# Side-chain changes in a minibinder against LptA

A tyrosine, lying among aliphatic side chains beside an exposed edge strand, marks this site on LptA, a lipopolysaccharide export protein of Gammaproteobacteria.

Target sequence: MWRADMFWRHSPLLLAGLLVSLPGLALESDRRQPVDIRSNEVMIDEQQGFSEYTGNVVLTQGSLKVTGDRLRVYLQQDRLQRIVVEGQPATLVQTPAIDQPPVHAAAGRMEYDVAARTIRLDREAEVRQGPNRFRGEHLLYDIAAARVKARDEEGRVHITIQPPDAEADAP

Starting 78-residue binder: SRRTVILKNAHVRISVDIDDDYITFHATLYADGKIVADFYKRIPREEVGDDEIEDDAAERFLVLAREALRELARRRSS

Every structure and outcome here comes from computation, and none from measurement. Each candidate is compared with the template, the best design so far, which at first is the starting binder. Changes are always to the binder, and residues belong to it unless assigned to the target.

1. Q: How does Phe61Tyr+Leu69Tyr compare with the starting binder?

A: It is a poorer predicted binder. Helix position 61 still rests on target Val35, while Tyr69 keeps target Val42 and Ile44 and adds target Tyr53. The pose shifts, so the added hydroxyls or bulk may suit this nonpolar surface poorly.

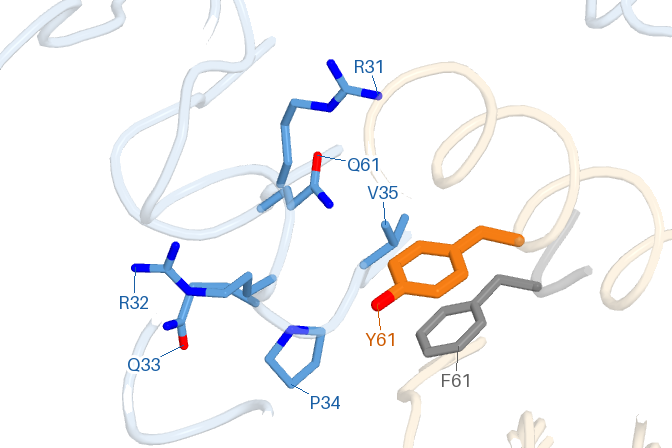
Phe61Tyr near target Pro34 and Val35, with the old side chain gray, the new one orange and target residues blue. Each close-up shows one of several predicted models, with close polar atoms joined by dashes; the text goes by what most predictions agree on, which may be fewer bonds.

2. Q: What does Lys8Asp+Arg13Lys do?

A: Predicted affinity is lower. On the second strand, Lys13 keeps target Pro34 but loses arginine's salt bridge to target Asp36. On the first, Asp8 puts a negative charge near target Glu41, which lysine only grazed. Either electrostatic change could be responsible.

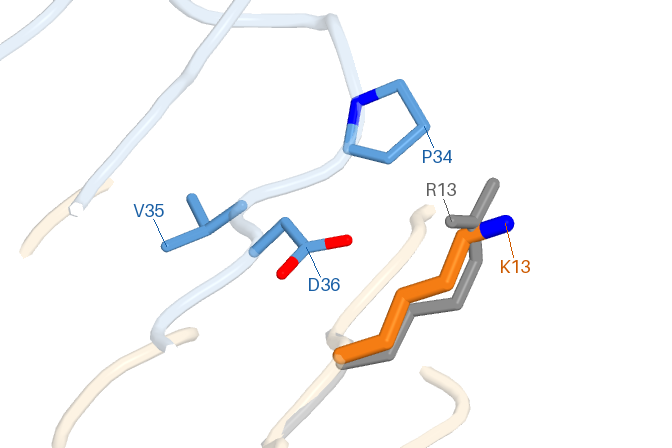
Arg13Lys with target Pro34, Val35 and Asp36.

3. Q: How does Val12Met+Ile14Ala fare?

A: It ranks worse. Both strand positions keep their backbone hydrogen bonds, to target Ile37 and Val35 respectively. Met12 packs against target Ile37 instead of target Tyr53, and Ala14 offers less nonpolar bulk. Losing two β-branched residues may also weaken the strand.

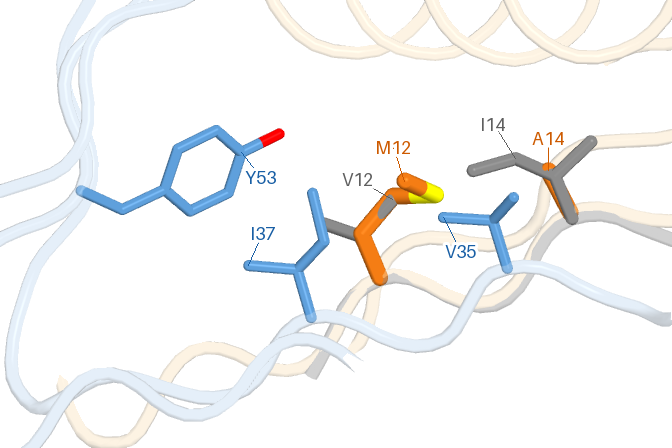
Val12Met+Ile14Ala with target Val35, Ile37 and Tyr53.

4. Q: What follows from Arg13Met+Leu69Val?

A: The candidate is predicted to bind far worse. Its placement is too uncertain for new contacts to be read. Methionine cannot form Arg13's salt bridge with target Asp36, and valine may be too short to replace Leu69 against target Val42 and Ile44.

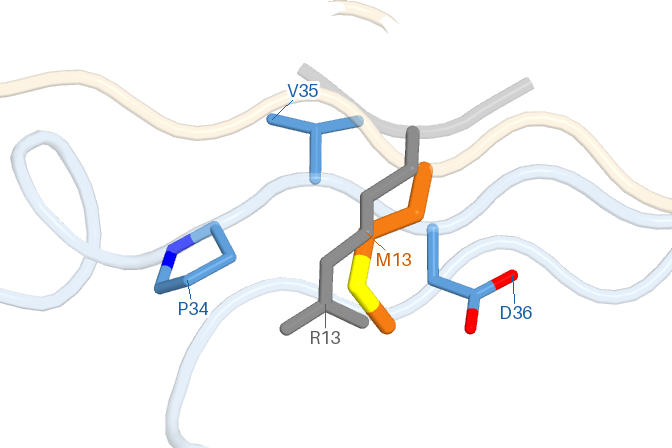
Arg13Met with target Pro34, Val35 and Asp36.

5. Q: What about Phe61His+Ala65Ile, both in the helix?

A: The pair is predicted to be deleterious. Phe61 lay against target Val35, whereas the more polar histidine finds no stable partner. Ile65, like alanine, only skims target Tyr53, so its extra bulk seems to offer little compensation.

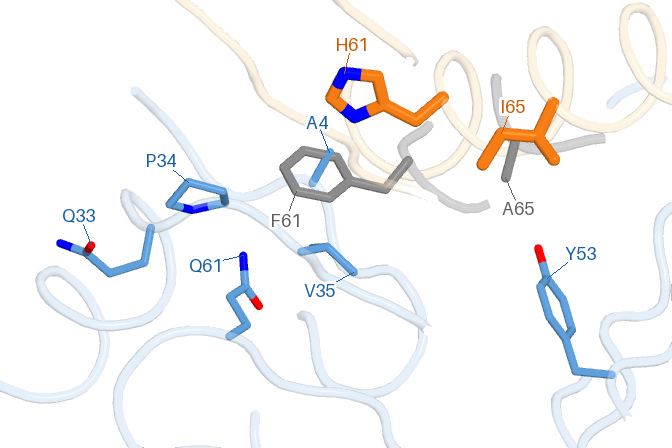
Phe61His+Ala65Ile near target Val35 and Tyr53.

6. Q: Where does Arg13Met+Ser15Gly rank?

A: It ranks worse than the template. Met13 lacks the salt bridge and merely brushes target Val35 and Asp36, while Gly15 gives up most of serine's contact with target Pro34. The milder loss than in candidate 4 suggests that Leu69Val contributed there, though neither candidate isolates a change.

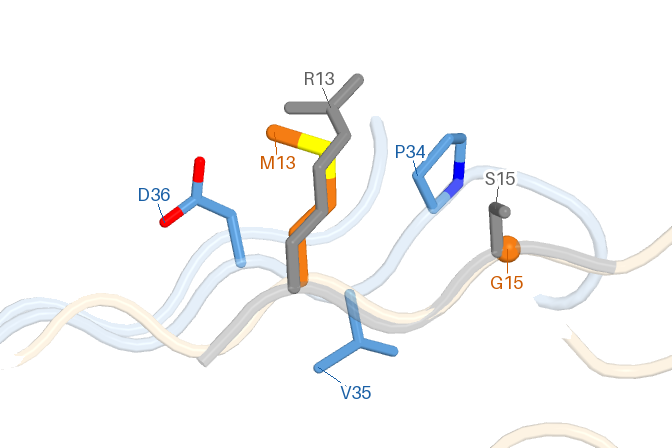
Arg13Met+Ser15Gly with target Pro34, Val35 and Asp36.

7. Q: What is the effect of Val5Leu+Asp55Pro?

A: This is a better predicted binder and becomes the template. Val5 made a backbone hydrogen bond to target Met43; the longer Leu5 instead lays its side chain against target Glu41 and Met43. Thr4 gains a backbone bond to target Ile44, and Arg3 packs against target Asp45. Loop position 55 has only marginal contact before and after. Better seating of the first strand is a plausible explanation.

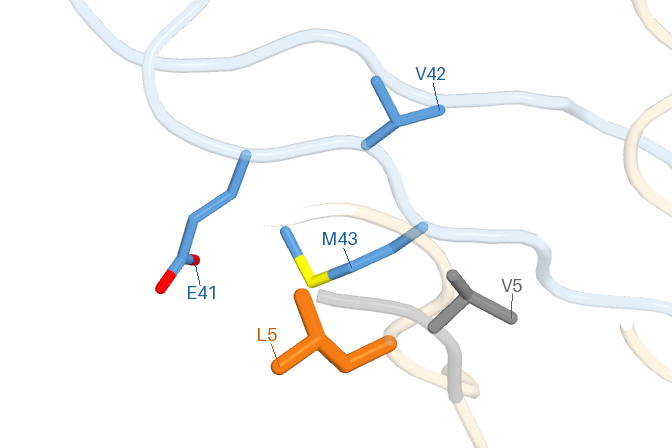
Val5Leu with target Glu41, Val42 and Met43.

8. Q: How does Arg3Asn+Asp38Thr compare?

A: It is predicted to bind worse. Arg3, just before the first strand, lay against target Met43 and Asp45 and formed a salt bridge with target Glu52, despite the nearby positive charge of target Arg72. The short, neutral Asn3 meets target Glu46 instead, and the pose shifts. Position 38 has no lasting target contact in either form.

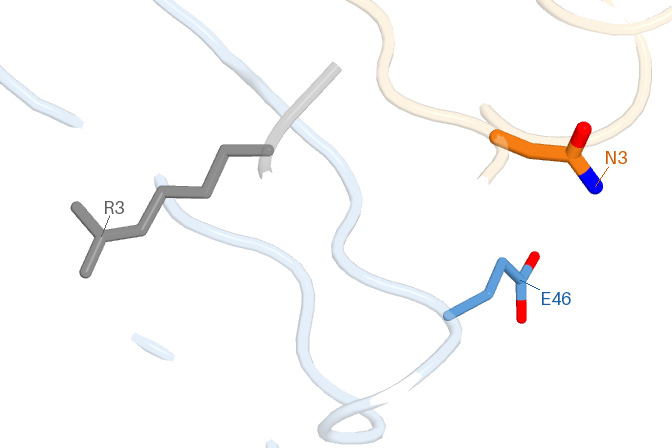
Arg3Asn near target Glu46, with the old binder laid onto the new pose.

9. Q: What happens with Val36Leu+Asp38Phe?

A: Predicted affinity is lower. Neither fourth-strand position engages the target consistently, before or after. Arg3 loses its salt bridge and Leu5 its contact with target Met43, but the contacts do not show why.

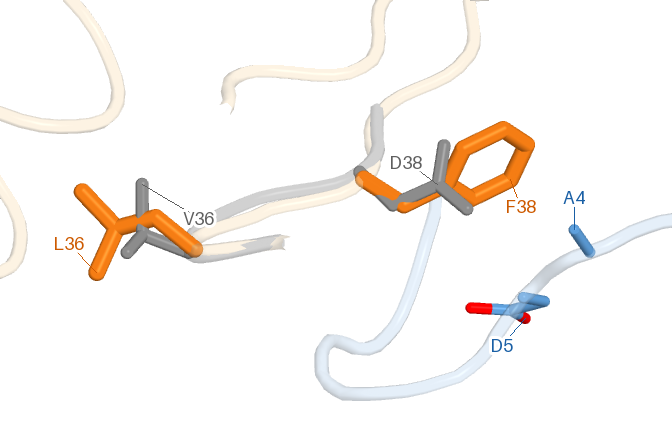
Val36Leu+Asp38Phe with target Ala4 and Asp5, the old binder laid onto the new pose.

10. Q: How does Arg42Lys+Pro55Trp fare?

A: The pair is predicted to be roughly neutral, and the template stays. Position 42, on the fourth strand, remains positive and without a regular target partner. Pro55 only grazed target Arg31, and tryptophan makes no persistent contact, so this loop position appears tolerant.

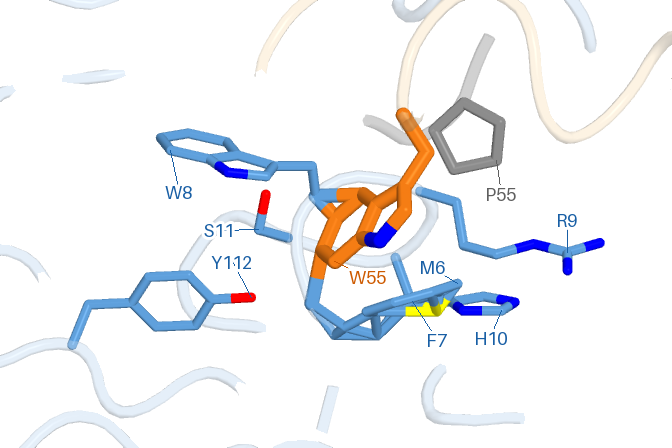
Pro55Trp with target Phe7, Trp8, Arg9 and Tyr112.

11. Q: What does Leu7Gln+Lys41Ser do?

A: It ranks far worse, with no reliable bound structure. Leu7 held target Val42 through both a backbone hydrogen bond and side-chain packing, whereas Lys41 had no regular target contact. A polar amide at this nonpolar spot is the likelier cause, although the changes are not tested separately.

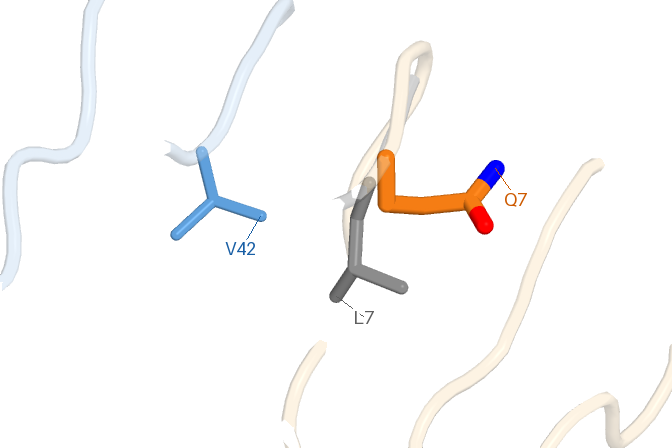
Leu7Gln with target Val42.

12. Q: How does Arg3Ile+Ile14Phe compare?

A: It is a much poorer predicted binder and cannot be placed with confidence. Isoleucine cannot maintain Arg3's salt bridge to target Glu52. A ring at position 14 might also crowd the spot where the backbone pairs with target Val35.

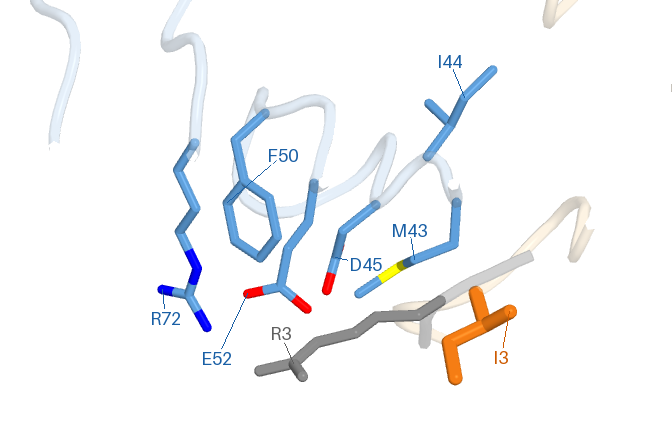
Arg3Ile with target Met43, Asp45, Glu52 and Arg72.

13. Q: What comes of Arg13Ile+Phe39Lys?

A: Predicted affinity is far lower. Ile13 makes only glancing contact with target Pro34, Val35 and Asp36, and the salt bridge is gone. Position 39 has no steady target partner either way, but replacing a ring with a charge could disturb the binder's own fold.

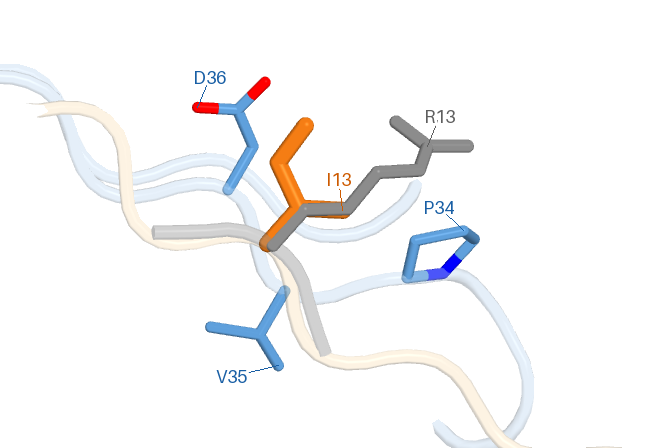
Arg13Ile with target Pro34, Val35 and Asp36.

14. Q: Where does Ile53Leu+Arg66Phe rank?

A: It ranks better and becomes the template. In the helix, Arg66 touched target Leu75 and formed a salt bridge with target Glu46. Phe66 keeps the leucine contact and adds target Ile44, Gly49, Phe50 and Ser51. The pose shifts, and Arg74 takes over the pairing with target Glu46 from Arg66 and Arg70. Loop position 53 stays without a consistent target contact, so the ring filling a largely nonpolar patch is the probable, though unproven, source of the gain.

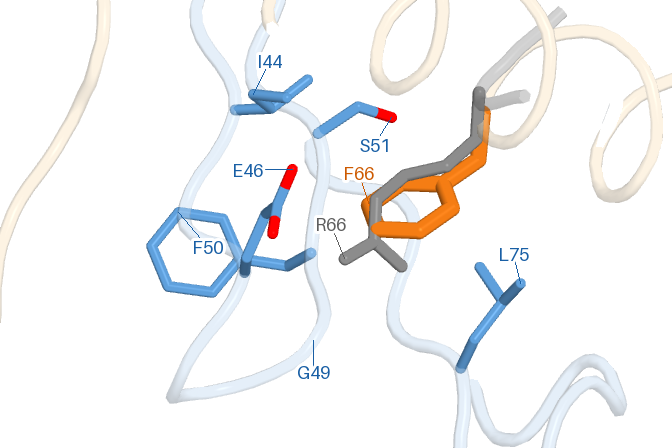
Arg66Phe with target Ile44, Glu46, Gly49, Phe50, Ser51 and Leu75.

15. Q: What is the effect of Arg3Gly+Glu54Asp?

A: The candidate is predicted to bind much worse. Gly3 makes a backbone hydrogen bond to target Glu46 but loses arginine's packing and salt bridge. The first strand slips, breaking the backbone bonds from Thr4 to target Ile44 and from Ile6 to target Val42. Loop position 54 has no stable target partner in either form, which points toward Arg3 as an anchor.

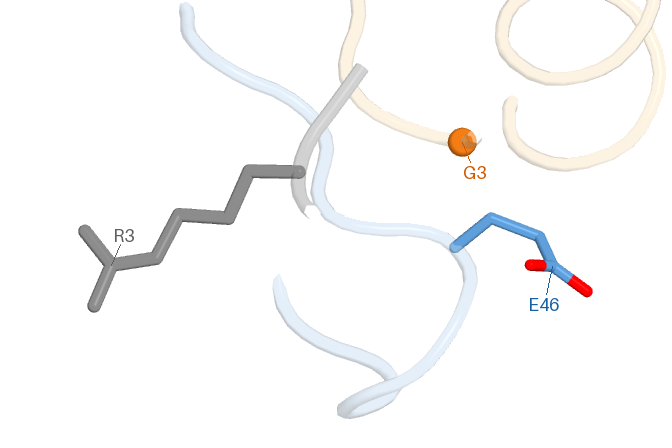
Arg3Gly near target Glu46, with the old binder laid onto the new pose.

16. Q: How does Ile18Val+Pro55Asp fare?

A: It ranks about the same and is not kept. Val18, on the second strand, loses isoleucine's contact with target Arg32, while Asp55 grazes target Arg31 where proline had no steady contact. The pose shifts, and new salt bridges from Glu54 to target Arg32 and Glu59 to target Arg79 may offset the loss. Restoring Asp55 at little apparent cost hints that Leu5 mattered more in candidate 7.

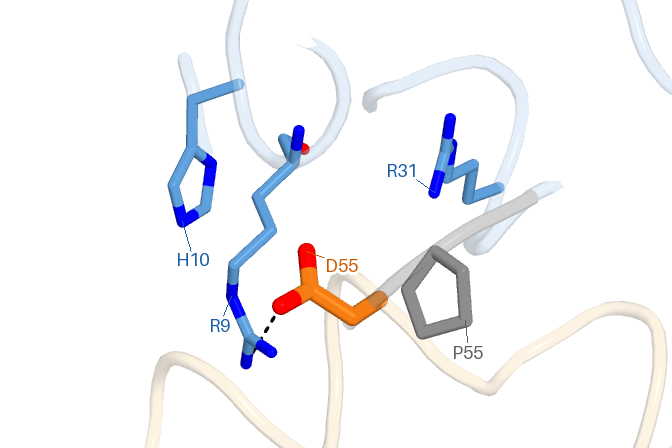
Pro55Asp with target Arg9, His10 and Arg31.

The best design is candidate 14, carrying Val5Leu+Ile53Leu+Asp55Pro+Arg66Phe. It is a far better predicted binder than the starting design, with a confidently modelled interface.

Final sequence: SRRTLILKNAHVRISVDIDDDYITFHATLYADGKIVADFYKRIPREEVGDDELEPDAAERFLVLAFEALRELARRRSS

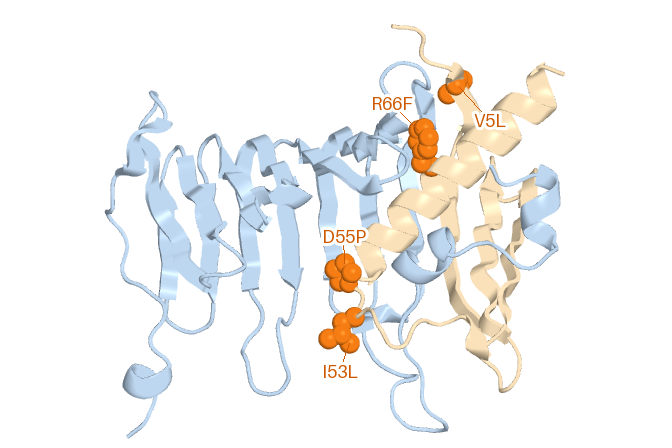
The final complex, with the target pale blue, the binder pale orange and side chains that differ from the start as orange spheres.

The predictions favor a binder that pairs its backbone with the target's edge from Val35 to Ile44, through positions 4, 6, 7, 10, 12 and 14. Along that edge they favor aliphatic side chains: Leu5 against target Glu41, Leu7 against target Val42, Val12 against target Tyr53, and Ile14 opposite target Val35. Arginines suit positions 3 and 13, where they reach target Glu52 and Asp36; every candidate replacing either ranks worse.

In the helix, the predictions favor nonpolar cover: Phe61 over target Val35, Phe66 between target Ile44 and Leu75, and Leu69 over target Val42 and Ile44. Position 55 seems permissive.

Since all changes come in pairs, these single-position preferences are inferences. They argue against polar residues at 7 or 61, resizing 14 or 69, a negative charge beside target Glu41, and assuming that fourth-strand residues can be changed freely because they lack target contacts.